Researcher: The target is a flavin reductase from Micromonospora, possibly just one domain of it. The site is mostly loops, with a little helix, and the binder is a nanobody.

The target sequence is: MNGGTRPHPASPDDHLPVTADWICSTCGADWPCATKQSRLLEEYGHDRAALGVYLASCLAAASAELRRVPVDVLQQRFTGWLPRQRRPF

The starting nanobody is: QVQLQESGGGLVQPGGSLRLSCAASGSISNIARMGWYRQTPGNQRELVATITSDGTIIYADSLKGRFTISRENAENTVYLQMNSLKPEDTAIYYCKYRIENDYYGFIDYWGQGTQVTVSS

The two are predicted to dock like this:
Amino acid sequence: MNGGTRPHPASPDDHLPVTADWICSTCGADWPCATKQSRLLEEYGHDRAALGVYLASCLAAASAELRRVPVDVLQQRFTGWLPRQRRPF
Amino acid sequence: QVQLQESGGGLVQPGGSLRLSCAASGSISNIARMGWYRQTPGNQRELVATITSDGTIIYADSLKGRFTISRENAENTVYLQMNSLKPEDTAIYYCKYRIENDYYGFIDYWGQGTQVTVSS
């Protein structure tokens, strides 16, 4: 039967980034893929600060592996899909 | 400009095998990853397998070890050996090459696709 008994740190989420270019393990699109983006918005819906911290940590890790990719390109990739938040007045 | 052409598709009975190949025309350097994707009508393209320039391989979990990706280093050709084919493997199969680029990070090239049909 499917192994919920085996320790598998990545088994709950099939849409994980893979080295070295950080494509999605499931769909092969640039991570975060569309499915992962939707799941993150759902998971963090009311806590955009926590989502921002998570994505910043992912960006930092990706930057170390993708040293030839300009940082503004990576920043757009990792955060540019976030819906705009309402501005205070 | 790089143009990719798949070959090896066709009609096969369940349990059969096919070998897809992808050849590139034009000048290619700095290949980071080559791979195969497939698409059925009304659905998004899904990963089948990829191989990096250093030989790291990823397969979609649903294939259960039935498919094998390989590359020919000297000719920048990627292959997909598909064994134990099932009707659910029926799709258009596309190859994709990812090239490293100092200005954009990566540039991706897609083939035109080759039909694989598994039918009893």
């Amino acid at each position: 039967m499917n192994g919920g008994t085996r320790p598998h740190p990545a088994s709950p989420d099939d849409h994980l980034p893979v080295t070295a270019d950080w494509i999605c393990s499931t769909c092969g699109a640039d991570w975060p893929c569309a499915t992962k983006q939707s799941r993150l918005l759902e998971e963090y819906g009311h806590d955009r600060a926590a989502l921002g911290v998570y994505l910043a940590s992912c960006l930092a890790a990706a930057s170390a592996e993708l040293r030839r990719v300009p940082v503004d390109v990576l920043q757009q990739r990792f955060t540019g899909w976030l819906p705009r938040q309402r501005r205070p007045f | 400009q790089v143009q990719l052409q798949e070959s090896g598709g066709g009609l096969v009975q369940p349990g059969g095998s096919l070998r897809l190949s992808c050849a590139a025309s034009g000048s290619i350097s700095n290949i980071a990853r080559m791979g195969w994707y497939r698409q059925t009508p009304g659905n998004q393209r899904e990963l089948v397998a990829t191989i990096t320039s250093d030989g790291t391989i990823i397969y979609a979990d649903s294939l259960k070890g039935r498919f094998t990706i390989s590359r020919e280093n000297a000719e920048n050709t990627v292959y997909l050996q598909m064994n134990s084919l099932k009707p659910e493997d029926t799709a258009i199969y596309y190859c994709k090459y990812r090239i490293e680029n100092d200005y954009y990070g990566f540039i991706d090239y897609w083939g035109q696709g080759t039909q694989v049909t598994v039918s009893s």

Modeller: Every structure and binding effect here is computed, not measured. Numbering is sequential along each chain, not by an antibody scheme. At the start, the binder's Arg33 in CDR1 and Arg98 in CDR3 form salt bridges with target Asp21, while its Glu100 and Asp102 pair with target Arg68.

Researcher: The first design swaps binder Ile58 to Leu, Arg98 to Asn and Phe106 to Thr. Ile58, in CDR2, rests on target Val18, Arg98 pairs with target Asp21 and Asp30, and Phe106, in CDR3, lies against target Asp21 and Leu66.

Modeller: Predicted affinity is far lower than at the start, and no reliable pose emerges. Lost charge pairing is a plausible cause, but the three swaps cannot be separated.

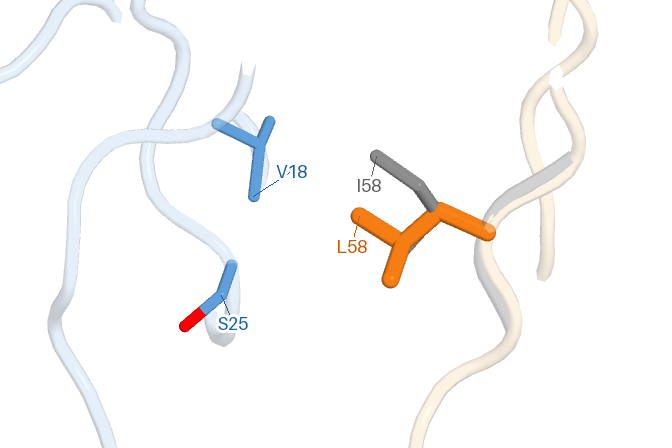
Ile58 to Leu is overlaid on the earlier pose near target Val18 and Ser25, with the old side chain gray, the new one orange and target residues blue. Only one of the repeated predictions is pictured each time, with dashes for its possible hydrogen bonds; the discussion ignores those that don't recur across predictions.

Researcher: What about Ile58 to Asn alone, at that contact with target Val18?

Modeller: It comes out ahead in the prediction and becomes the incumbent. Asn58 still meets Val18. In the binder's framework, Leu47 gains a backbone hydrogen bond with target Thr26, while Tyr37 loses its bond to target Gly28. A polar side chain may suit the nearby loop backbone better.

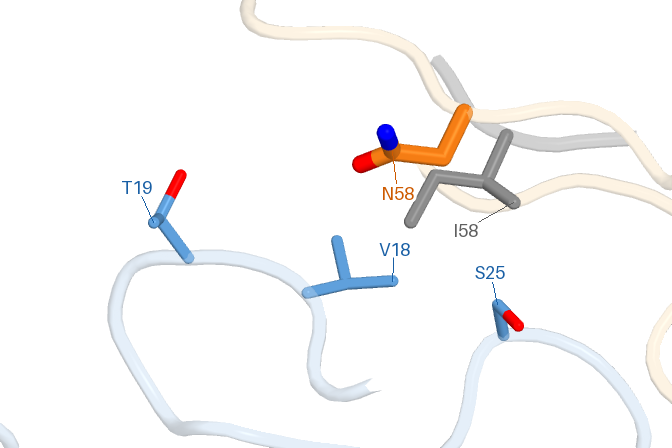
Ile58 to Asn is shown beside target Val18, Thr19 and Ser25.

Researcher: Next come Asn30 to Tyr, Arg33 to His and Tyr103 to Gly. Asn30 grazes target Arg68, and Tyr103 grazes target Pro70 and Val73. Arg33 pairs with target Asp21, hydrogen-bonds to the Thr19 backbone and leans on Ile23.

Modeller: This is predicted to bind more weakly. Tyr30 settles against target Arg68, but His33 touches Asp21 without a salt bridge. The bridges from binder Arg98 to Asp21 and binder Asp102 to Arg68 also go, which probably outweighs some added contacts elsewhere.

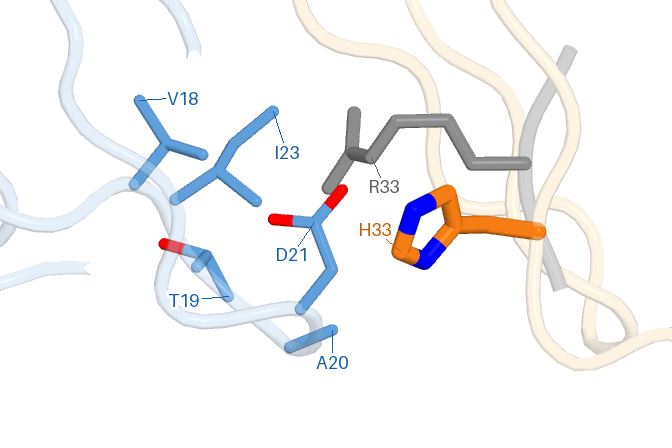
Arg33 to His is shown with target Thr19, Asp21 and Ile23.

Researcher: And Arg98 to Asn by itself? The arginine bridges target Asp21 and Asp30, though it sits near the like charge of target Arg77.

Modeller: It falls far behind in the prediction, with no dependable pose. The salt bridges seem to matter more than any repulsion from Arg77.

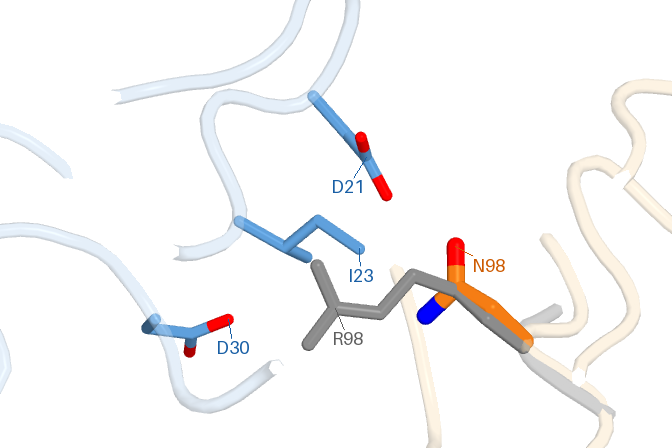
Arg98 to Asn is overlaid on the earlier pose near target Asp21 and Asp30.

Researcher: Thr50, in CDR2, only brushes target Ile23. How does Thr50 to Met fare?

Modeller: Predicted affinity is lower. Met50 does pack against Ile23, and binder Tyr37 regains its hydrogen bond as Leu47 loses its own. These contacts do not clearly explain the drop.

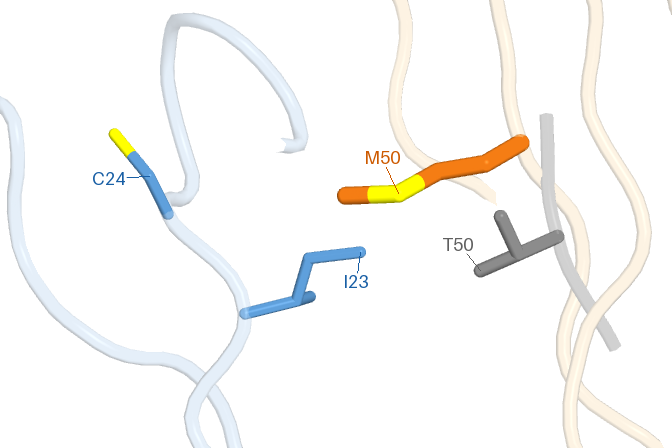
Thr50 to Met is shown beside target Ile23 and Cys24.

Researcher: Take Arg98 to Lys, Tyr103 to Arg and Phe106 to Gly. Arg98 holds the two target aspartates, Tyr103 skims target Pro70 and Val73, and Phe106 covers target Asp21, Leu66 and Val69.

Modeller: The design is predicted to bind far more weakly and cannot be placed with confidence. Lysine keeps the charge but lacks arginine's broad hydrogen-bonding tip, and glycine removes the ring, so either could contribute.

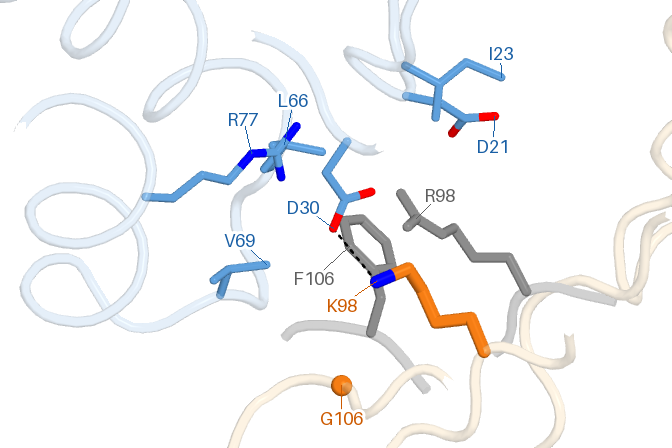
Arg98 to Lys and Phe106 to Gly are shown with target Asp21, Asp30, Leu66 and Val69.

Researcher: What does Arg33 to Lys do alone, where arginine engages target Thr19, Asp21 and Ile23?

Modeller: Predicted affinity is far lower, and the pose is uncertain. Positive charge is apparently not enough. Arginine's flat guanidinium group may be needed to reach the aspartate and the backbone at once.

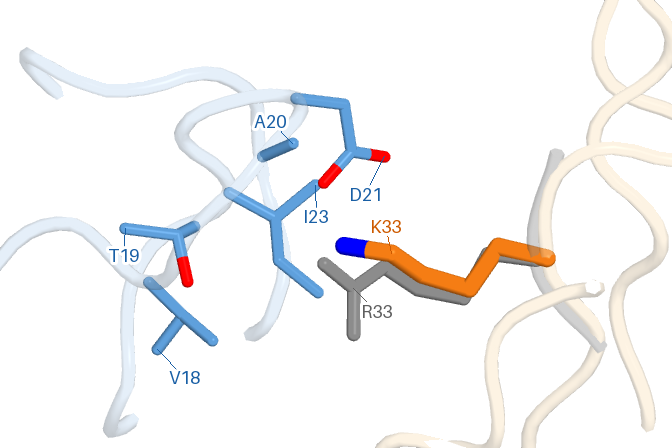
Arg33 to Lys is overlaid on the earlier pose near target Thr19, Asp21 and Ile23.

Researcher: Now Thr56 to Glu, Asp102 to Glu and Tyr103 to Arg. Thr56, in CDR2, has no stable partner, Asp102 pairs with target Arg68, and Tyr103 lightly touches target Pro70 and Val73.

Modeller: This is predicted to bind more tightly, so all three join Asn58 in the incumbent. Glu56 brushes target Thr19, Glu102 leaves the salt bridge and grazes Pro70, and Arg103 stays peripheral. Binder Lys96 gains a hydrogen bond to the target's Gly28 backbone. That may help, but the contacts offer no clear explanation.

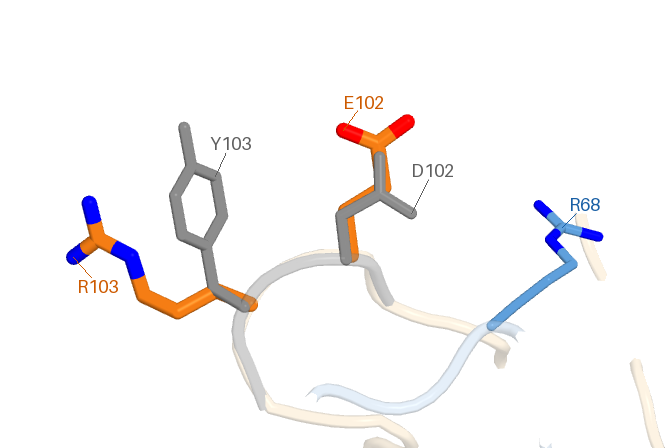
Asp102 to Glu and Tyr103 to Arg are shown with target Arg68.

Researcher: How about Arg98 to Pro, Arg103 to Lys and Gly105 to Leu? Arg98 bridges the target aspartates, Arg103 skims target Pro70 and Val73, and Gly105 skims target Val69 and Pro70.

Modeller: It comes out far behind in the prediction, without a trustworthy pose. Proline cannot make the bridges and may distort CDR3, while leucine could crowd the target.

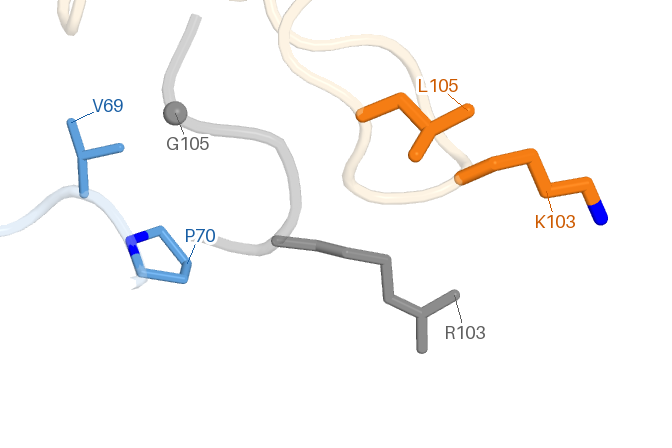
Gly105 to Leu and Arg103 to Lys are overlaid on the earlier pose near target Val69 and Pro70.

Researcher: Another design has Ala32 to Val, Glu100 to Ile and Tyr104 to Ile. Ala32, in CDR1, makes no lasting contact, Glu100 pairs with target Arg68, and Tyr104 just reaches target Val73.

Modeller: Predicted affinity is higher, and this becomes the incumbent. Val32 packs against target Ala20 and Asp21, Ile100 lies against Arg68, and Ile104 makes only glancing contact. Binder Thr52 and Leu47 gain packing on target Ala20 and Cys27 respectively. Binder Tyr37 recovers its hydrogen bond, while Leu47 and Lys96 lose theirs. Added nonpolar packing may repay the lost salt bridge, though no single swap can take the credit.

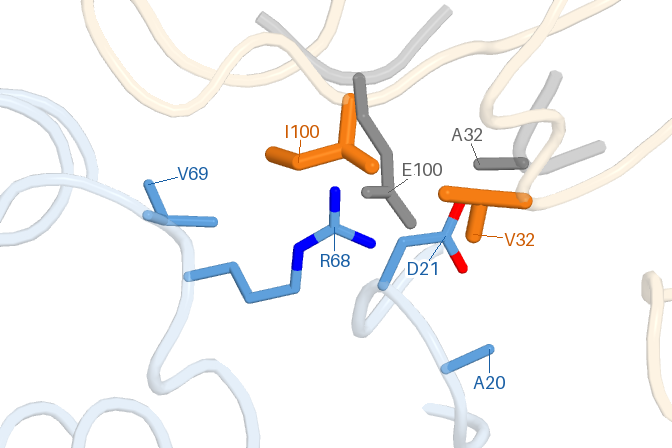
Glu100 to Ile and Ala32 to Val are shown with target Ala20, Asp21 and Arg68.

Researcher: Consider Glu56 to Gly, Asn58 to Gln and Phe106 to Thr. Glu56 now hydrogen-bonds to target Thr19 and Asn58 to the target's Ser25 backbone, while Phe106 rests on target Asp21 and Val69.

Modeller: Binding is predicted to be far weaker. Gln58 keeps the Ser25 bond, but Gly56 and Thr106 lose steady contact, and binder Val32 and Thr52 come off target Ala20. The losses at 56 and 106 look the likelier causes.

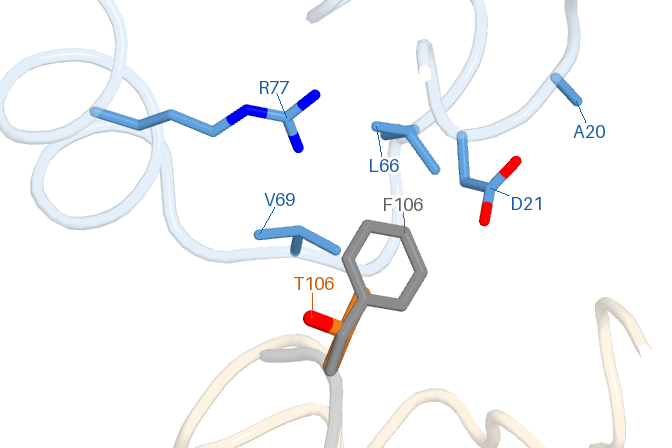
Phe106 to Thr is shown with target Asp21, Leu66 and Val69.

Researcher: And Phe106 to Ile alone, replacing the ring on target Asp21 and Val69?

Modeller: That comes out behind in the prediction. Ile106 only grazes target Val69 and Arg77, and binder Val32 and Thr52 lose their packing. The ring's shape and reach seem to matter beyond its hydrophobicity.

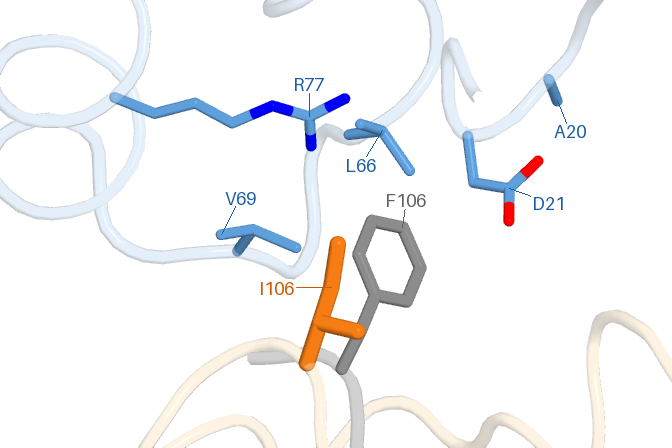
Phe106 to Ile is shown with target Asp21, Val69 and Arg77.

Researcher: What of Arg98 to Ile, where arginine lies against target Asp21 and pairs with both it and Asp30?

Modeller: Predicted affinity is far lower, with no convincing pose. A hydrocarbon side chain presumably leaves those carboxylates short of a partner.

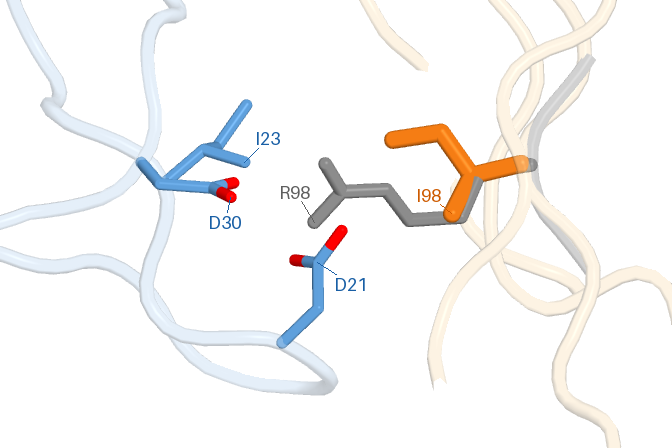
Arg98 to Ile is overlaid on the earlier pose near target Asp21 and Asp30.

Researcher: Then Arg103 to His, Gly105 to Ala and Phe106 to Ser? Arg103 brushes target Pro70, Gly105 brushes target Val69 and Pro70, and Phe106 sits on target Asp21 and Val69.

Modeller: The prediction puts it far behind and leaves its placement unresolved. Losing the ring probably contributes, given the isolated swap at 106.

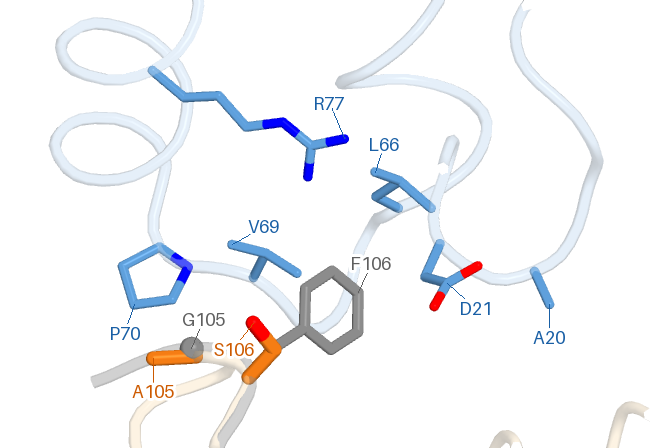
Phe106 to Ser and Gly105 to Ala are overlaid on the earlier pose near target Asp21, Val69 and Pro70.

Researcher: How does Arg98 to Thr do, at the bridges to target Asp21 and Asp30?

Modeller: It is predicted to bind far more weakly, and no firm pose results. A short, neutral hydroxyl side chain is unlikely to span both aspartates.

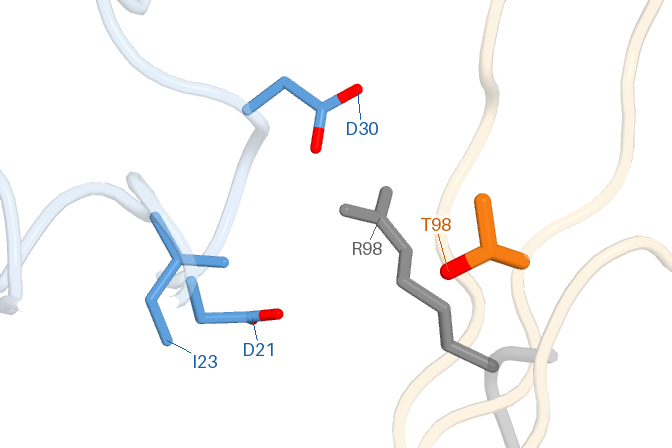
Arg98 to Thr is shown with target Asp21, Ile23 and Asp30.

Researcher: Next are Asn30 to Tyr, Arg33 to Leu and Asn58 to Ser. Asn30 skims target Arg68, Arg33 engages target Thr19, Asp21 and Ile23, and Asn58 bonds to target Ser25.

Modeller: Predicted affinity is far lower, and the nanobody sits differently. Tyr30 contacts target Pro17, Thr19, Ala20, Trp22 and Glu65, while Leu33 and Ser58 hold nothing steadily. Removing Arg33 may release the original arrangement, and the tyrosine's contacts apparently do not compensate.

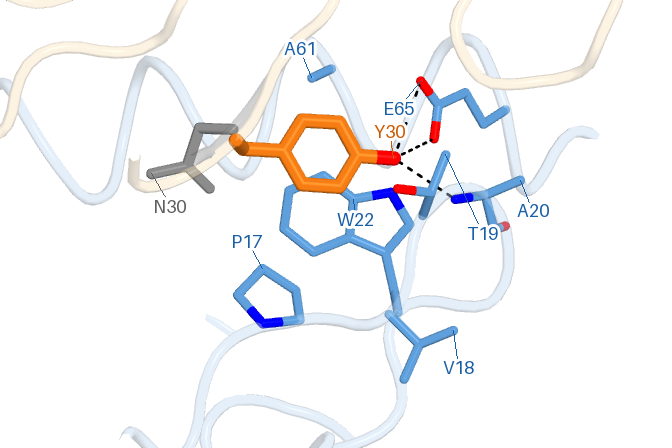
Asn30 to Tyr is shown near target Pro17, Trp22 and Glu65, with the old binder overlaid on the new pose.

Researcher: What about Ile100 to Val, Arg103 to Asn and Phe106 to Trp? Ile100 rests on target Arg68, Arg103 grazes target Pro70, and Phe106 covers target Asp21 and Val69.

Modeller: It comes out far behind in the prediction. The new residues keep those contacts and Trp106 adds target Leu66, but binder Val32 and Thr52 leave target Ala20. The larger ring might shift the binder, though the contacts hardly explain so large a drop.

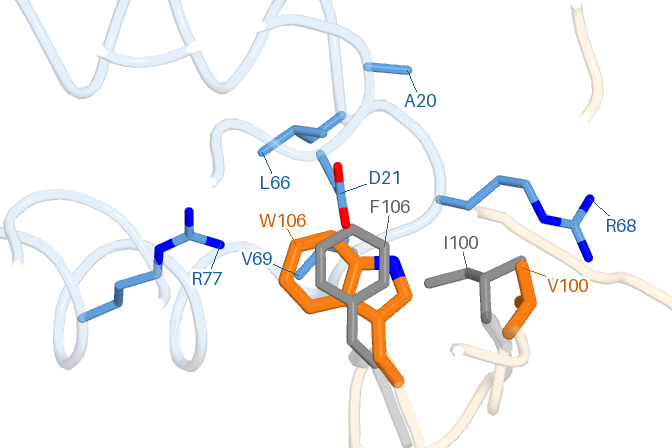
Phe106 to Trp and Ile100 to Val are shown with target Asp21, Leu66, Arg68 and Val69.

Researcher: Take Val32 to Ile, Glu56 to Asp and Arg98 to Tyr. Val32 touches target Ala20 and Asp21, Glu56 bonds to target Thr19, and Arg98 bridges the target aspartates.

Modeller: This is predicted to bind far more weakly, with no credible pose. Loss of Arg98 is the likeliest reason, since every replacement tried there accompanies a large predicted fall.

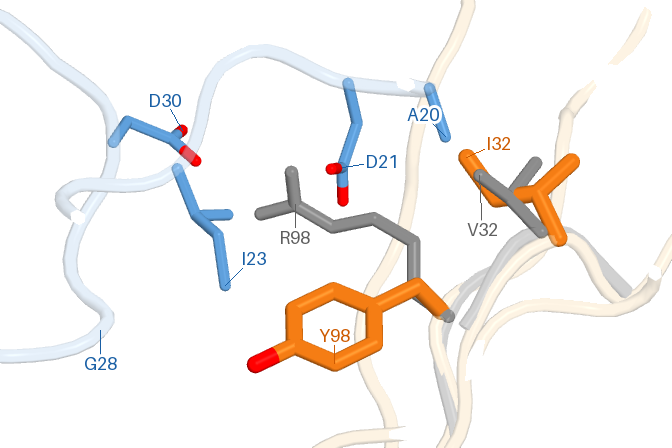
Arg98 to Tyr and Val32 to Ile are overlaid on the earlier pose near target Ala20, Asp21 and Asp30.

Researcher: Which design is best overall?

Modeller: The incumbent carrying Ala32 to Val, Thr56 to Glu, Ile58 to Asn, Glu100 to Ile, Asp102 to Glu, Tyr103 to Arg and Tyr104 to Ile. Its predicted affinity is far higher than the starting nanobody's, and its interface is modelled with confidence.

Its sequence is: QVQLQESGGGLVQPGGSLRLSCAASGSISNIVRMGWYRQTPGNQRELVATITSDGEINYADSLKGRFTISRENAENTVYLQMNSLKPEDTAIYYCKYRIINERIGFIDYWGQGTQVTVSS

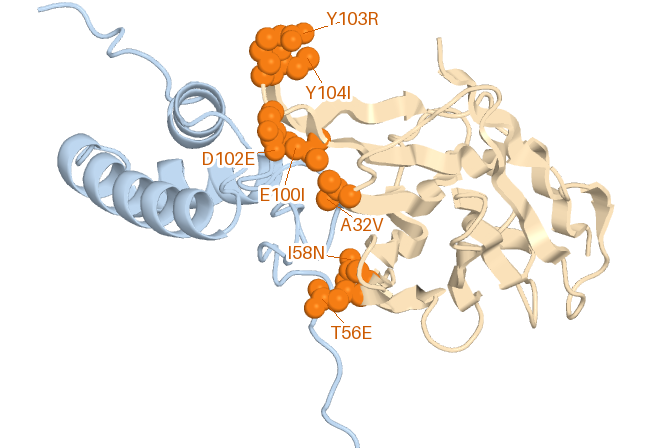
The whole final complex shows the target in pale blue and the binder in pale orange, with side chains that differ from the start as orange spheres.

Researcher: So what does this target want from a binder?

Modeller: The predictions favor arginine at binder positions 33 and 98, converging on target Asp21, with Arg98 also reaching target Asp30. They favor phenylalanine at 106, against target Asp21 and Val69.

Around that core, the best design places nonpolar Val32 on target Ala20 and Ile100 on target Arg68, where binder Glu102 also forms a salt bridge in the final model. Polar Glu56 and Asn58 hydrogen-bond to target Thr19 and Ser25, and framework Tyr37 and Leu47 hold the target loop at Cys27 and Gly28. Of the retained swaps, only Ile58 to Asn is supported on its own.

The predictions argue against replacing either core arginine, even with lysine, against smaller side chains at 106, and against methionine at 50. Tryptophan at 106 is doubtful too, though it appears only alongside other swaps. They favor adding packing and hydrogen bonds around the edges while leaving the two arginines and the phenylalanine in place.